User: The target is a SnoaL-like domain-containing protein from Mycobacterium, possibly just one domain.
Target sequence: MAADGHPIEGVGSVSFDVADRLAIINLFGAYAYTYDHNRLDEFRRLFTESPELVLLHEGQPLSADIGTVMELLAARKAAFKAENNQRRHALNSFWFSSQGADEATGHCYVQVFAIKDGGPPAADLTGCYDFTAVKGDGRWRFSRWVVGIDQTQPGTA
Starting 67-residue minibinder: MSKPLIKAGSKELSREIIAQAFKEGTATKLNGMIKVDEVALEADGKKYAVPKKLVIEYMVKNDIVFG

Modelled complex:
Amino acid sequence: MAADGHPIEGVGSVSFDVADRLAIINLFGAYAYTYDHNRLDEFRRLFTESPELVLLHEGQPLSADIGTVMELLAARKAAFKAENNQRRHALNSFWFSSQGADEATGHCYVQVFAIKDGGPPAADLTGCYDFTAVKGDGRWRFSRWVVGIDQTQPGTA
Amino acid sequence: MSKPLIKAGSKELSREIIAQAFKEGTATKLNGMIKVDEVALEADGKKYAVPKKLVIEYMVKNDIVFG
């Protein structure tokens, strides 16, 4: 419990700003849509200027600055295009571990489907995202994003 | 010039990327600042500067996912 930072005690609480909650949830929809439709300039705007970005690879953190991550995502999208591989991210199962006036933390699940060569959609990967969102200048954006893809983790917690 | 662009926490991943960089002749033992187009990786107590392009290509080829 302490290691993942998602305490159960706050689940079911109504002590949070609903409009803020909905705005933060909408960030996840925009994340999936802009990434899948190769609108990476708009995807970038979902994040603060210098967010903490972490990949949990084989149970170990690997971090990079947003500029490098955007280059990686662009290269990955180009590889998918060359393989005729359309992708669809589904983000769900949101758990807000905390929410204040200007900061929220939580967790969600992701499933990614691949549609290769016009074939049927197939499940390709599953994983978890941990997030921190912050409000600045009247807008919520992600200041921390942790990606844990099940295939790259030795024994998920 | 700046801080490393990618910080690898996995020793096995770092070793694999460093090994690929040595195979291509592009690994440099790190003894100072890294170039803007490089990242610093560590394996076996030694630090290396490797090309950012190589790291990105390795991660794409091996499905090492940030998104």
What does the site look like?

Reply: It combines a target strand edge around P61 to S63, hydrophobic residues including L55, L62 and L72, and a helix bearing E71 and R76. Initially, binder K7 and G9 pair with that edge, F66 sits among the hydrophobic residues, and K52 and D63 form salt bridges with target E71 and R76, respectively. All structures and binding effects here are computed, with no experimental test.

User: Does the S10F, E12R variant enhance binding?

Reply: No, predicted binding is about the same. Binder loop position 10 only grazes target H57 with either residue, and helix position 12 only grazes E58, so the charge reversal has little to act on. The starting design remains the incumbent.

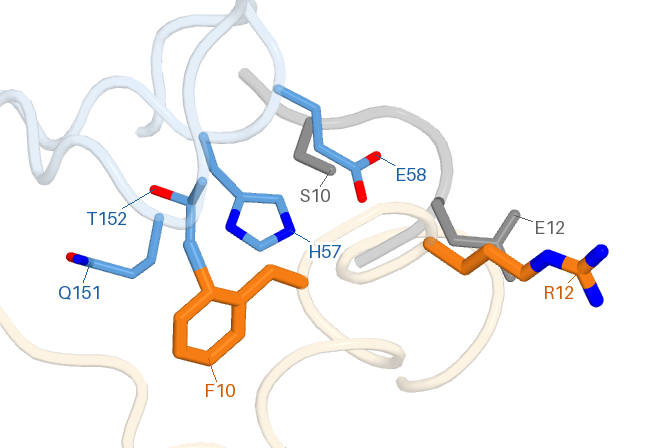
S10F and E12R near target H57 and E58, with old side chains gray, new ones orange and target residues blue. These views use one predicted model apiece and draw its polar contacts as dashes; a bond that most other predictions lack is treated as absent in the text.

User: Is binding enhanced by I6M?

Reply: No, it is essentially unaltered in the prediction. Binder I6 rests against target L62, A64 and T68, whereas methionine finds no stable contact. A new contact between binder V65 and target L125 may compensate. The mutation is not kept.

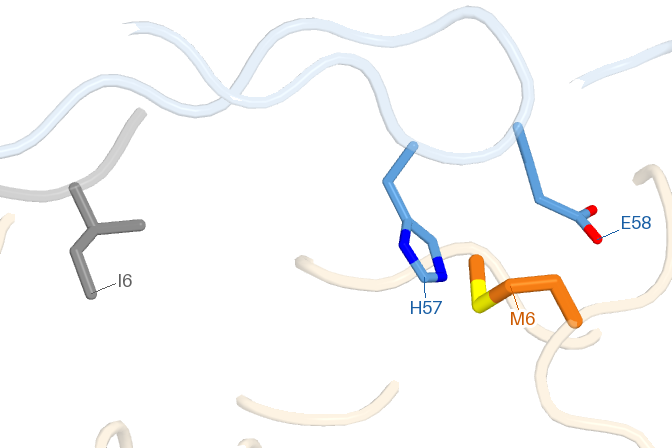
I6M, shown with target H57 and E58.

User: Does A27V weaken the interaction?

Reply: No, it is predicted to tighten greatly, making this the incumbent. Binder A27, in a loop, has no steady contact, while the larger valine reaches target L62. The pose shifts: binder T28 and L30 form backbone hydrogen bonds with target S63, and L30 also meets L62. This strand pairing plausibly outweighs the contacts lost by binder L13 and M59.

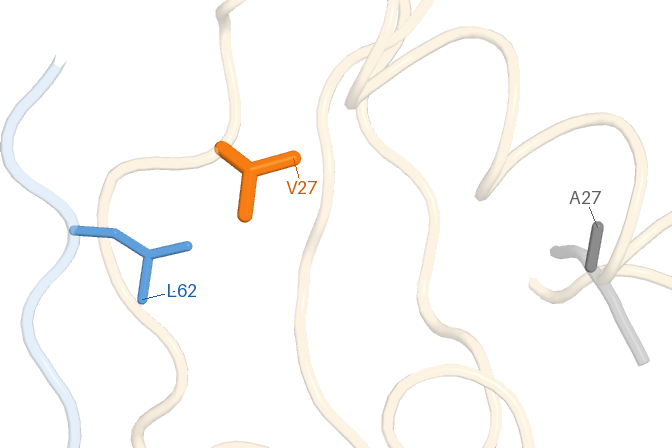
A27V beside target L62.

User: How's binding affected by F22M, K52T and F66R?

Reply: Very negatively in the prediction, with no reliable pose. The incumbent's F22 touches target L62, its K52 bonds with T68 and E71, and its F66 nestles among L53, L55 and V69. Arginine seems ill suited to that greasy patch, but the mutations aren't separated here.

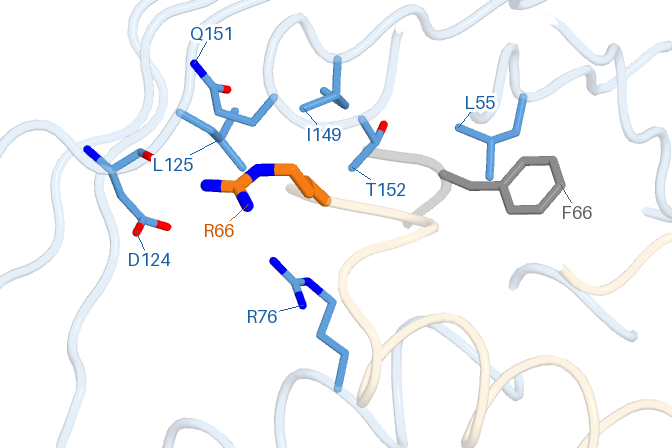
F66R overlaid on the earlier pose, with target L55, R76 and D124.

User: Does the I34S variant enhance binding?

Reply: No, it sharply reduces predicted binding, and no dependable pose emerges. Binder I34 is a loop residue without steady target contact, so direct contacts don't explain this.

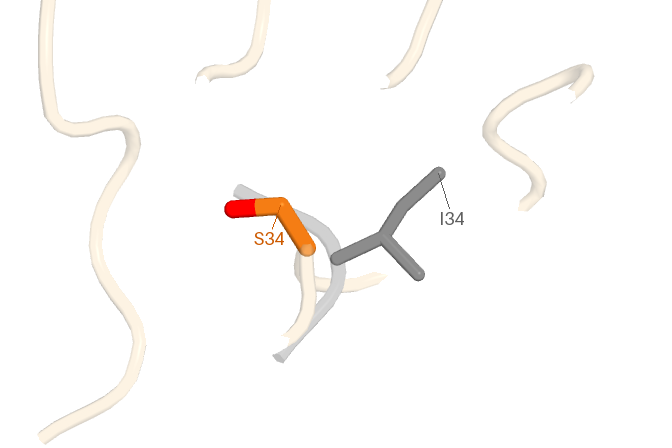
I34S, with no target residue close enough to draw.

User: Is binding enhanced by V27A, K29D and G67Q?

Reply: No, predicted binding is greatly diminished, and the placement is uncertain. In the incumbent, V27 contacts target L62, K29 brushes S63, and the terminal G67 backbone bonds to H89. Undoing the helpful valine probably contributes, though the other mutations may too.

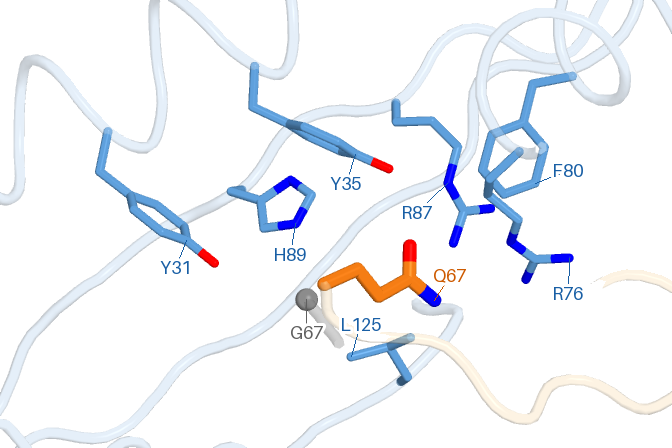
G67Q with target Y31, Y35, R76 and H89.

User: Does F22M alone weaken the interaction?

Reply: Yes, severely in the prediction, again without a trustworthy pose. The phenylalanine in the binder's first helix lies against target L62, and flexible methionine may not replace its rigid ring. This mutation could by itself account for the loss seen with K52T and F66R.

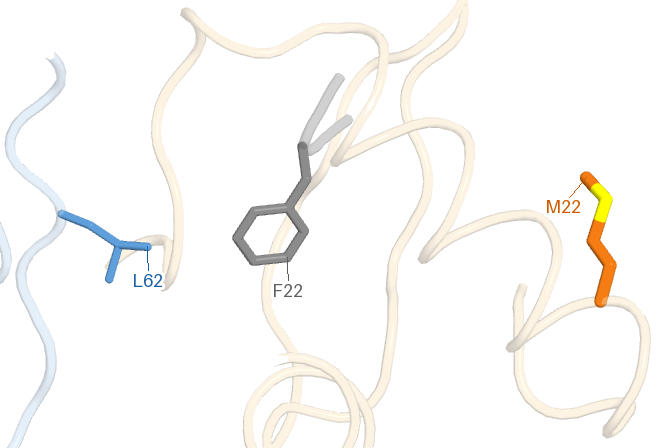
F22M overlaid on the earlier pose, beside target L62.

User: How's binding affected by V60W and G67L?

Reply: Negatively, the model predicts. Binder W60, in the second helix, keeps valine's contacts with target A75 and R76 and adds A79. Binder L67 trades glycine's backbone bond to target H89 for one to Y35 and enters a pocket of F43, F47, V69 and W145. The added contacts don't explain the decline, though excess bulk might.

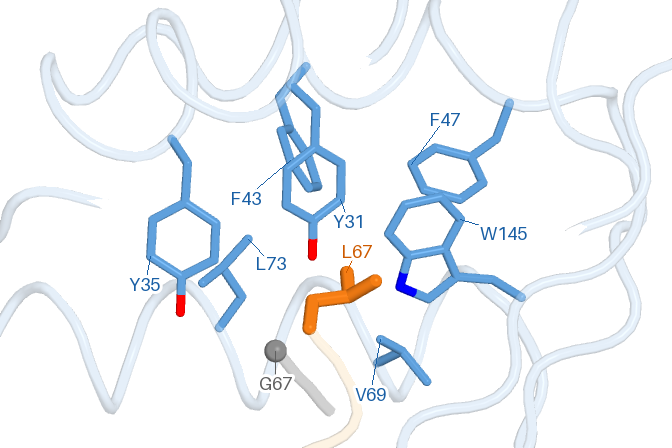
G67L among target Y35, F43, F47, V69 and W145.

User: Does the K29N, I64K, F66L variant enhance binding?

Reply: No, it reduces predicted binding, and the pose changes. The binder's N29 backbone bonds to target Q60, and K64 swaps isoleucine's H57 contact for a salt bridge with D124. Binder L66 touches target L55 and L73 but lacks much of phenylalanine's packing, a loss the salt bridge may not repay.

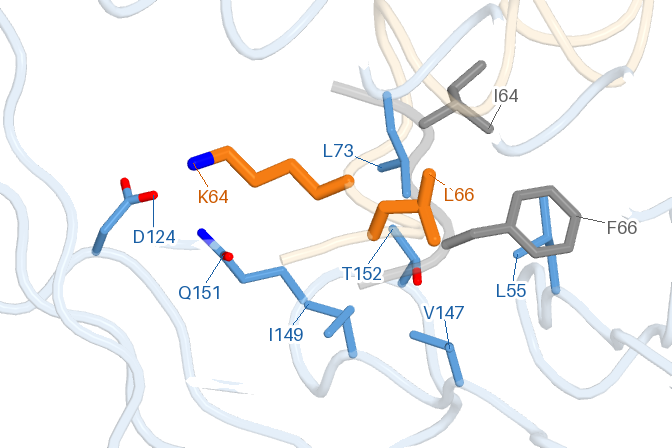
F66L and I64K with target L55, L73 and D124.

User: Is binding enhanced by K29N, F66L and G67V?

Reply: Yes, it is enhanced in the prediction, and this becomes the incumbent. Binder N29 only skims the target, while L66 retains phenylalanine's contacts with L53, V54, L55 and V69. Binder V67 exchanges the backbone bond to target H89 for one to Y35 and nestles against Y35, F43, V69 and L73. Two modest hydrophobic side chains may fit well together, though neither is tested alone.

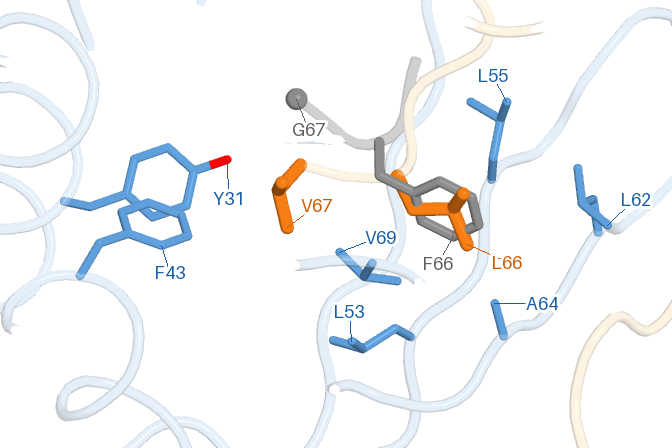
F66L and G67V with target F43, L53, L55 and V69.

User: Do V27F, K52L and M59W weaken the interaction?

Reply: Yes, greatly in the prediction, leaving no credible pose. The incumbent's V27 now just brushes target P61 and L62, its M59 leans on L72, and its K52 bonds with T68 and E71. Leucine cannot make those polar bonds, and the aromatic rings may crowd the interface.

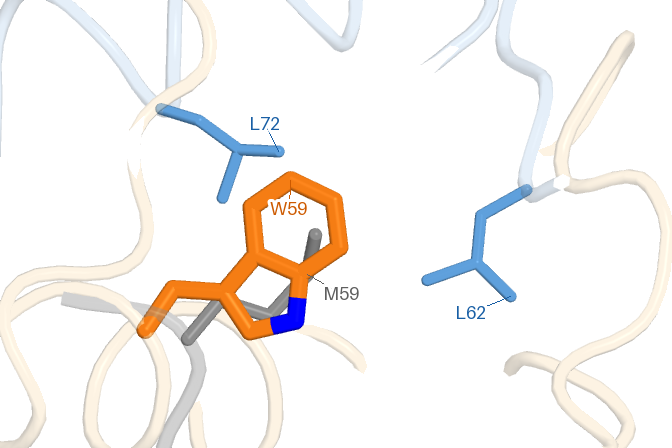
M59W near target L62 and L72.

User: How's binding affected by F22R, L30E and D63K?

Reply: Very negatively, as modeled. Binder positions 22 and 30 lose touch with target L62, where charges are probably unwelcome, and K63 cannot keep aspartate's salt bridge with R76. The pose shifts, with binder K7 replacing T28 and L30 as the partner of target S63.

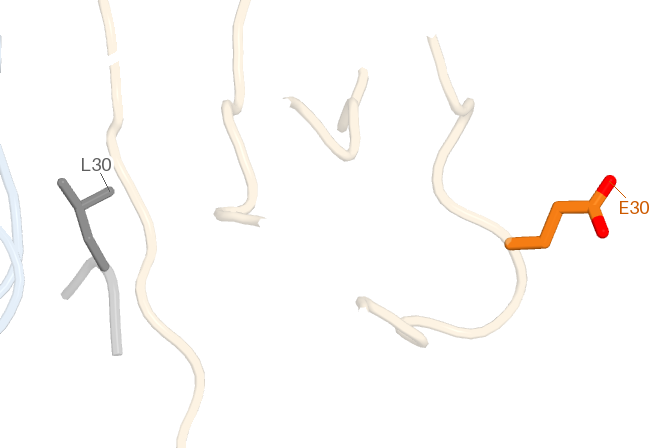
L30E, with no target residue close enough to draw.

User: Does the V27L, V67Q variant enhance binding?

Reply: No, predicted binding falls steeply. Binder L27 loses valine's light contact, and Q67 leaves the pocket around target F43 for L125 and I149, its backbone bonding to Y31 and Y129. The pose shifts too. Polar glutamine probably suits that pocket poorly, but V27L may share responsibility.

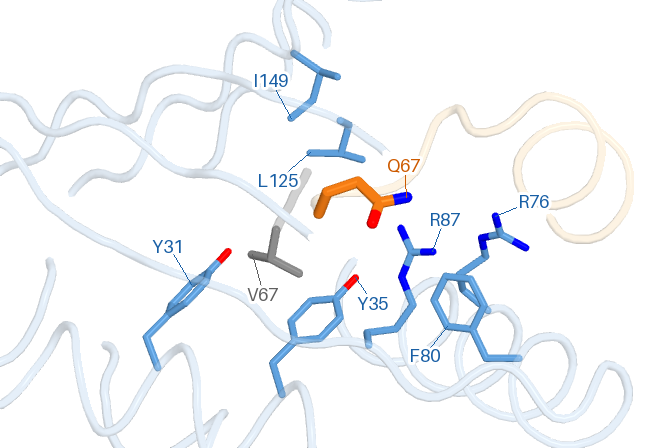
V67Q with target Y31, Y35, L125 and I149.

User: Is binding enhanced by I34S on the current incumbent?

Reply: No, it is greatly diminished in the prediction. Neither residue holds a target contact, yet the pose shifts and binder T28 and L30 lose their backbone bonds to target S63. The effect looks indirect, perhaps through the loop's shape.

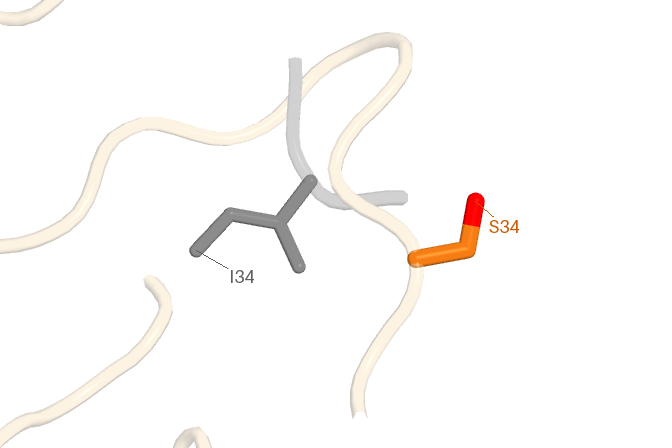
I34S, with no target residue near enough to show.

User: Do N29E and V65K weaken the interaction?

Reply: Yes, the predicted weakening is large. Binder E29 loses asparagine's faint contact with target L62 and S63. In the tail, K65 gains hydrogen bonds to target Y35 and H89 but puts a positive charge beside R76, where valine simply packs. That repulsion, and binder L66 slipping off target L53, may outweigh the new bonds.

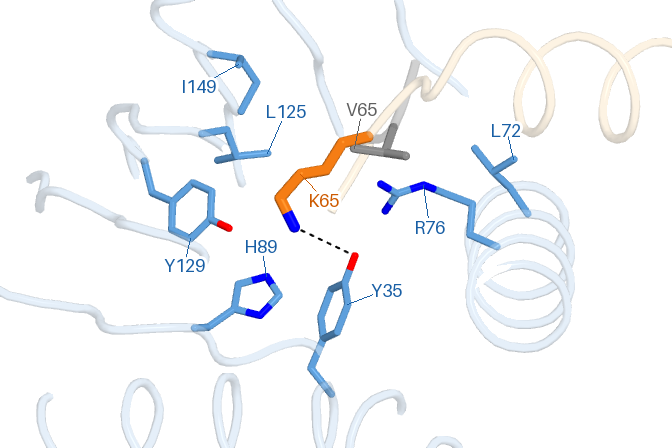
V65K with target Y35, R76 and H89.

User: How's binding affected by I56V and I64V?

Reply: Very negatively, according to the prediction. Binder position 56 still touches target E71 and L72, and 64 still touches H57. However, the pose shifts, taking binder V65 off target R76 and L66 off L53 and V54. The longer isoleucines may help seat the tail.

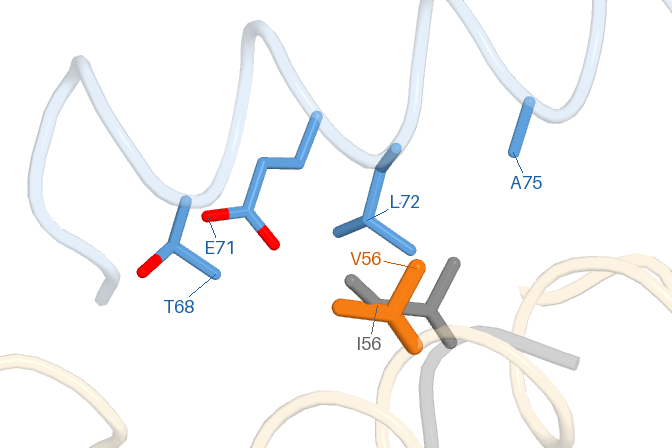
I56V with target E71, L72 and A75.

User: Does the I34S, A40S variant enhance binding?

Reply: Yes, it greatly enhances predicted binding and becomes the incumbent. Binder position 34, previously out of contact, now hydrogen bonds through its backbone to target T68. The backbones of binder T28, L30 and G32 add bonds to target S63, T68 and D65, respectively, while K52 loses its T68 bond. Binder position 40, in a strand, makes no steady contact before or after. Since I34S alone fares badly on the same background, A40S matters here, perhaps by letting the loop settle differently. Its effect alone is unknown.

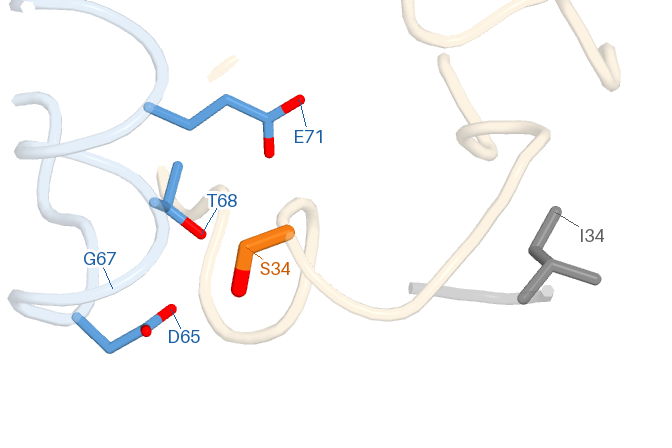
I34S with target D65, T68 and E71.

User: Is binding enhanced by L30F?

Reply: No, it is sharply diminished in the prediction. Binder F30 keeps leucine's contact with target L62 and its backbone bonds to S63 and T68. But binder T28 loses a bond to target S63 and N31 leaves A64, suggesting that the ring disturbs its loop neighbors.

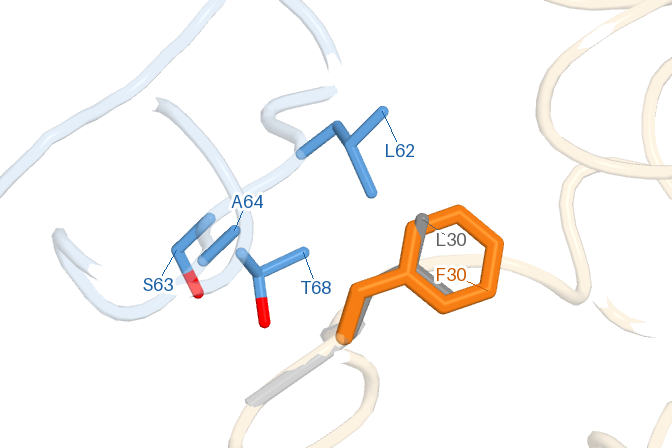
L30F with target L62, S63, A64 and T68.

User: Which design comes out best overall?

Reply: The one carrying A27V, K29N, I34S, A40S, F66L and G67V. It is predicted to bind far better than the start, with a confidently modeled interface.
Final sequence: MSKPLIKAGSKELSREIIAQAFKEGTVTNLNGMSKVDEVSLEADGKKYAVPKKLVIEYMVKNDIVLV

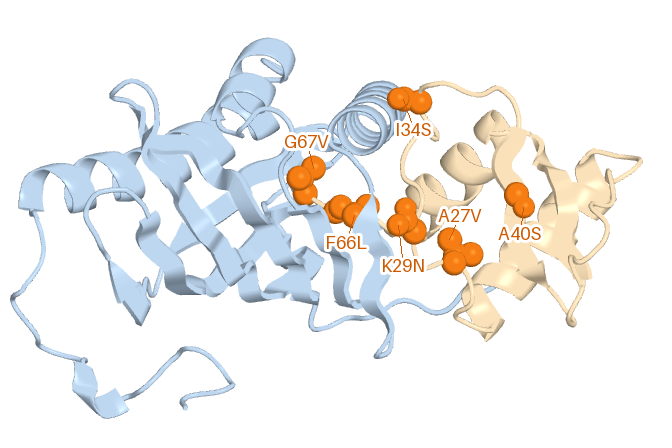
The final complex, with the target pale blue, the binder pale orange and side chains that differ from the start as orange spheres.

User: What does this target want from a binder?

Reply: The predictions favor a binder loop, residues 28 to 34, whose backbone hydrogen bonds to target S63, D65 and T68. Near target L62, they favor binder V27, L30 and F22, with serine at 34 helpful only alongside S40.

They also favor a hydrophobic binder tail: I64 against target L55 and H57, V65 against R76, L66 against L53 to L55, and V67 in the Y35, F43, V69 and L73 pocket. Binder I56, M59 and V60 cover the target helix, flanked by salt bridges from K52 to target E71 and from D63 to target R76.

On the binder, the predictions argue against methionine at 22 and phenylalanine at 30. Less certainly, since these mutations come in combinations, they disfavor charges near target L62, lysine near R76, charged or polar side chains in the tail, larger residues at 27, 59 or 60, and shorter ones at 56 and 64.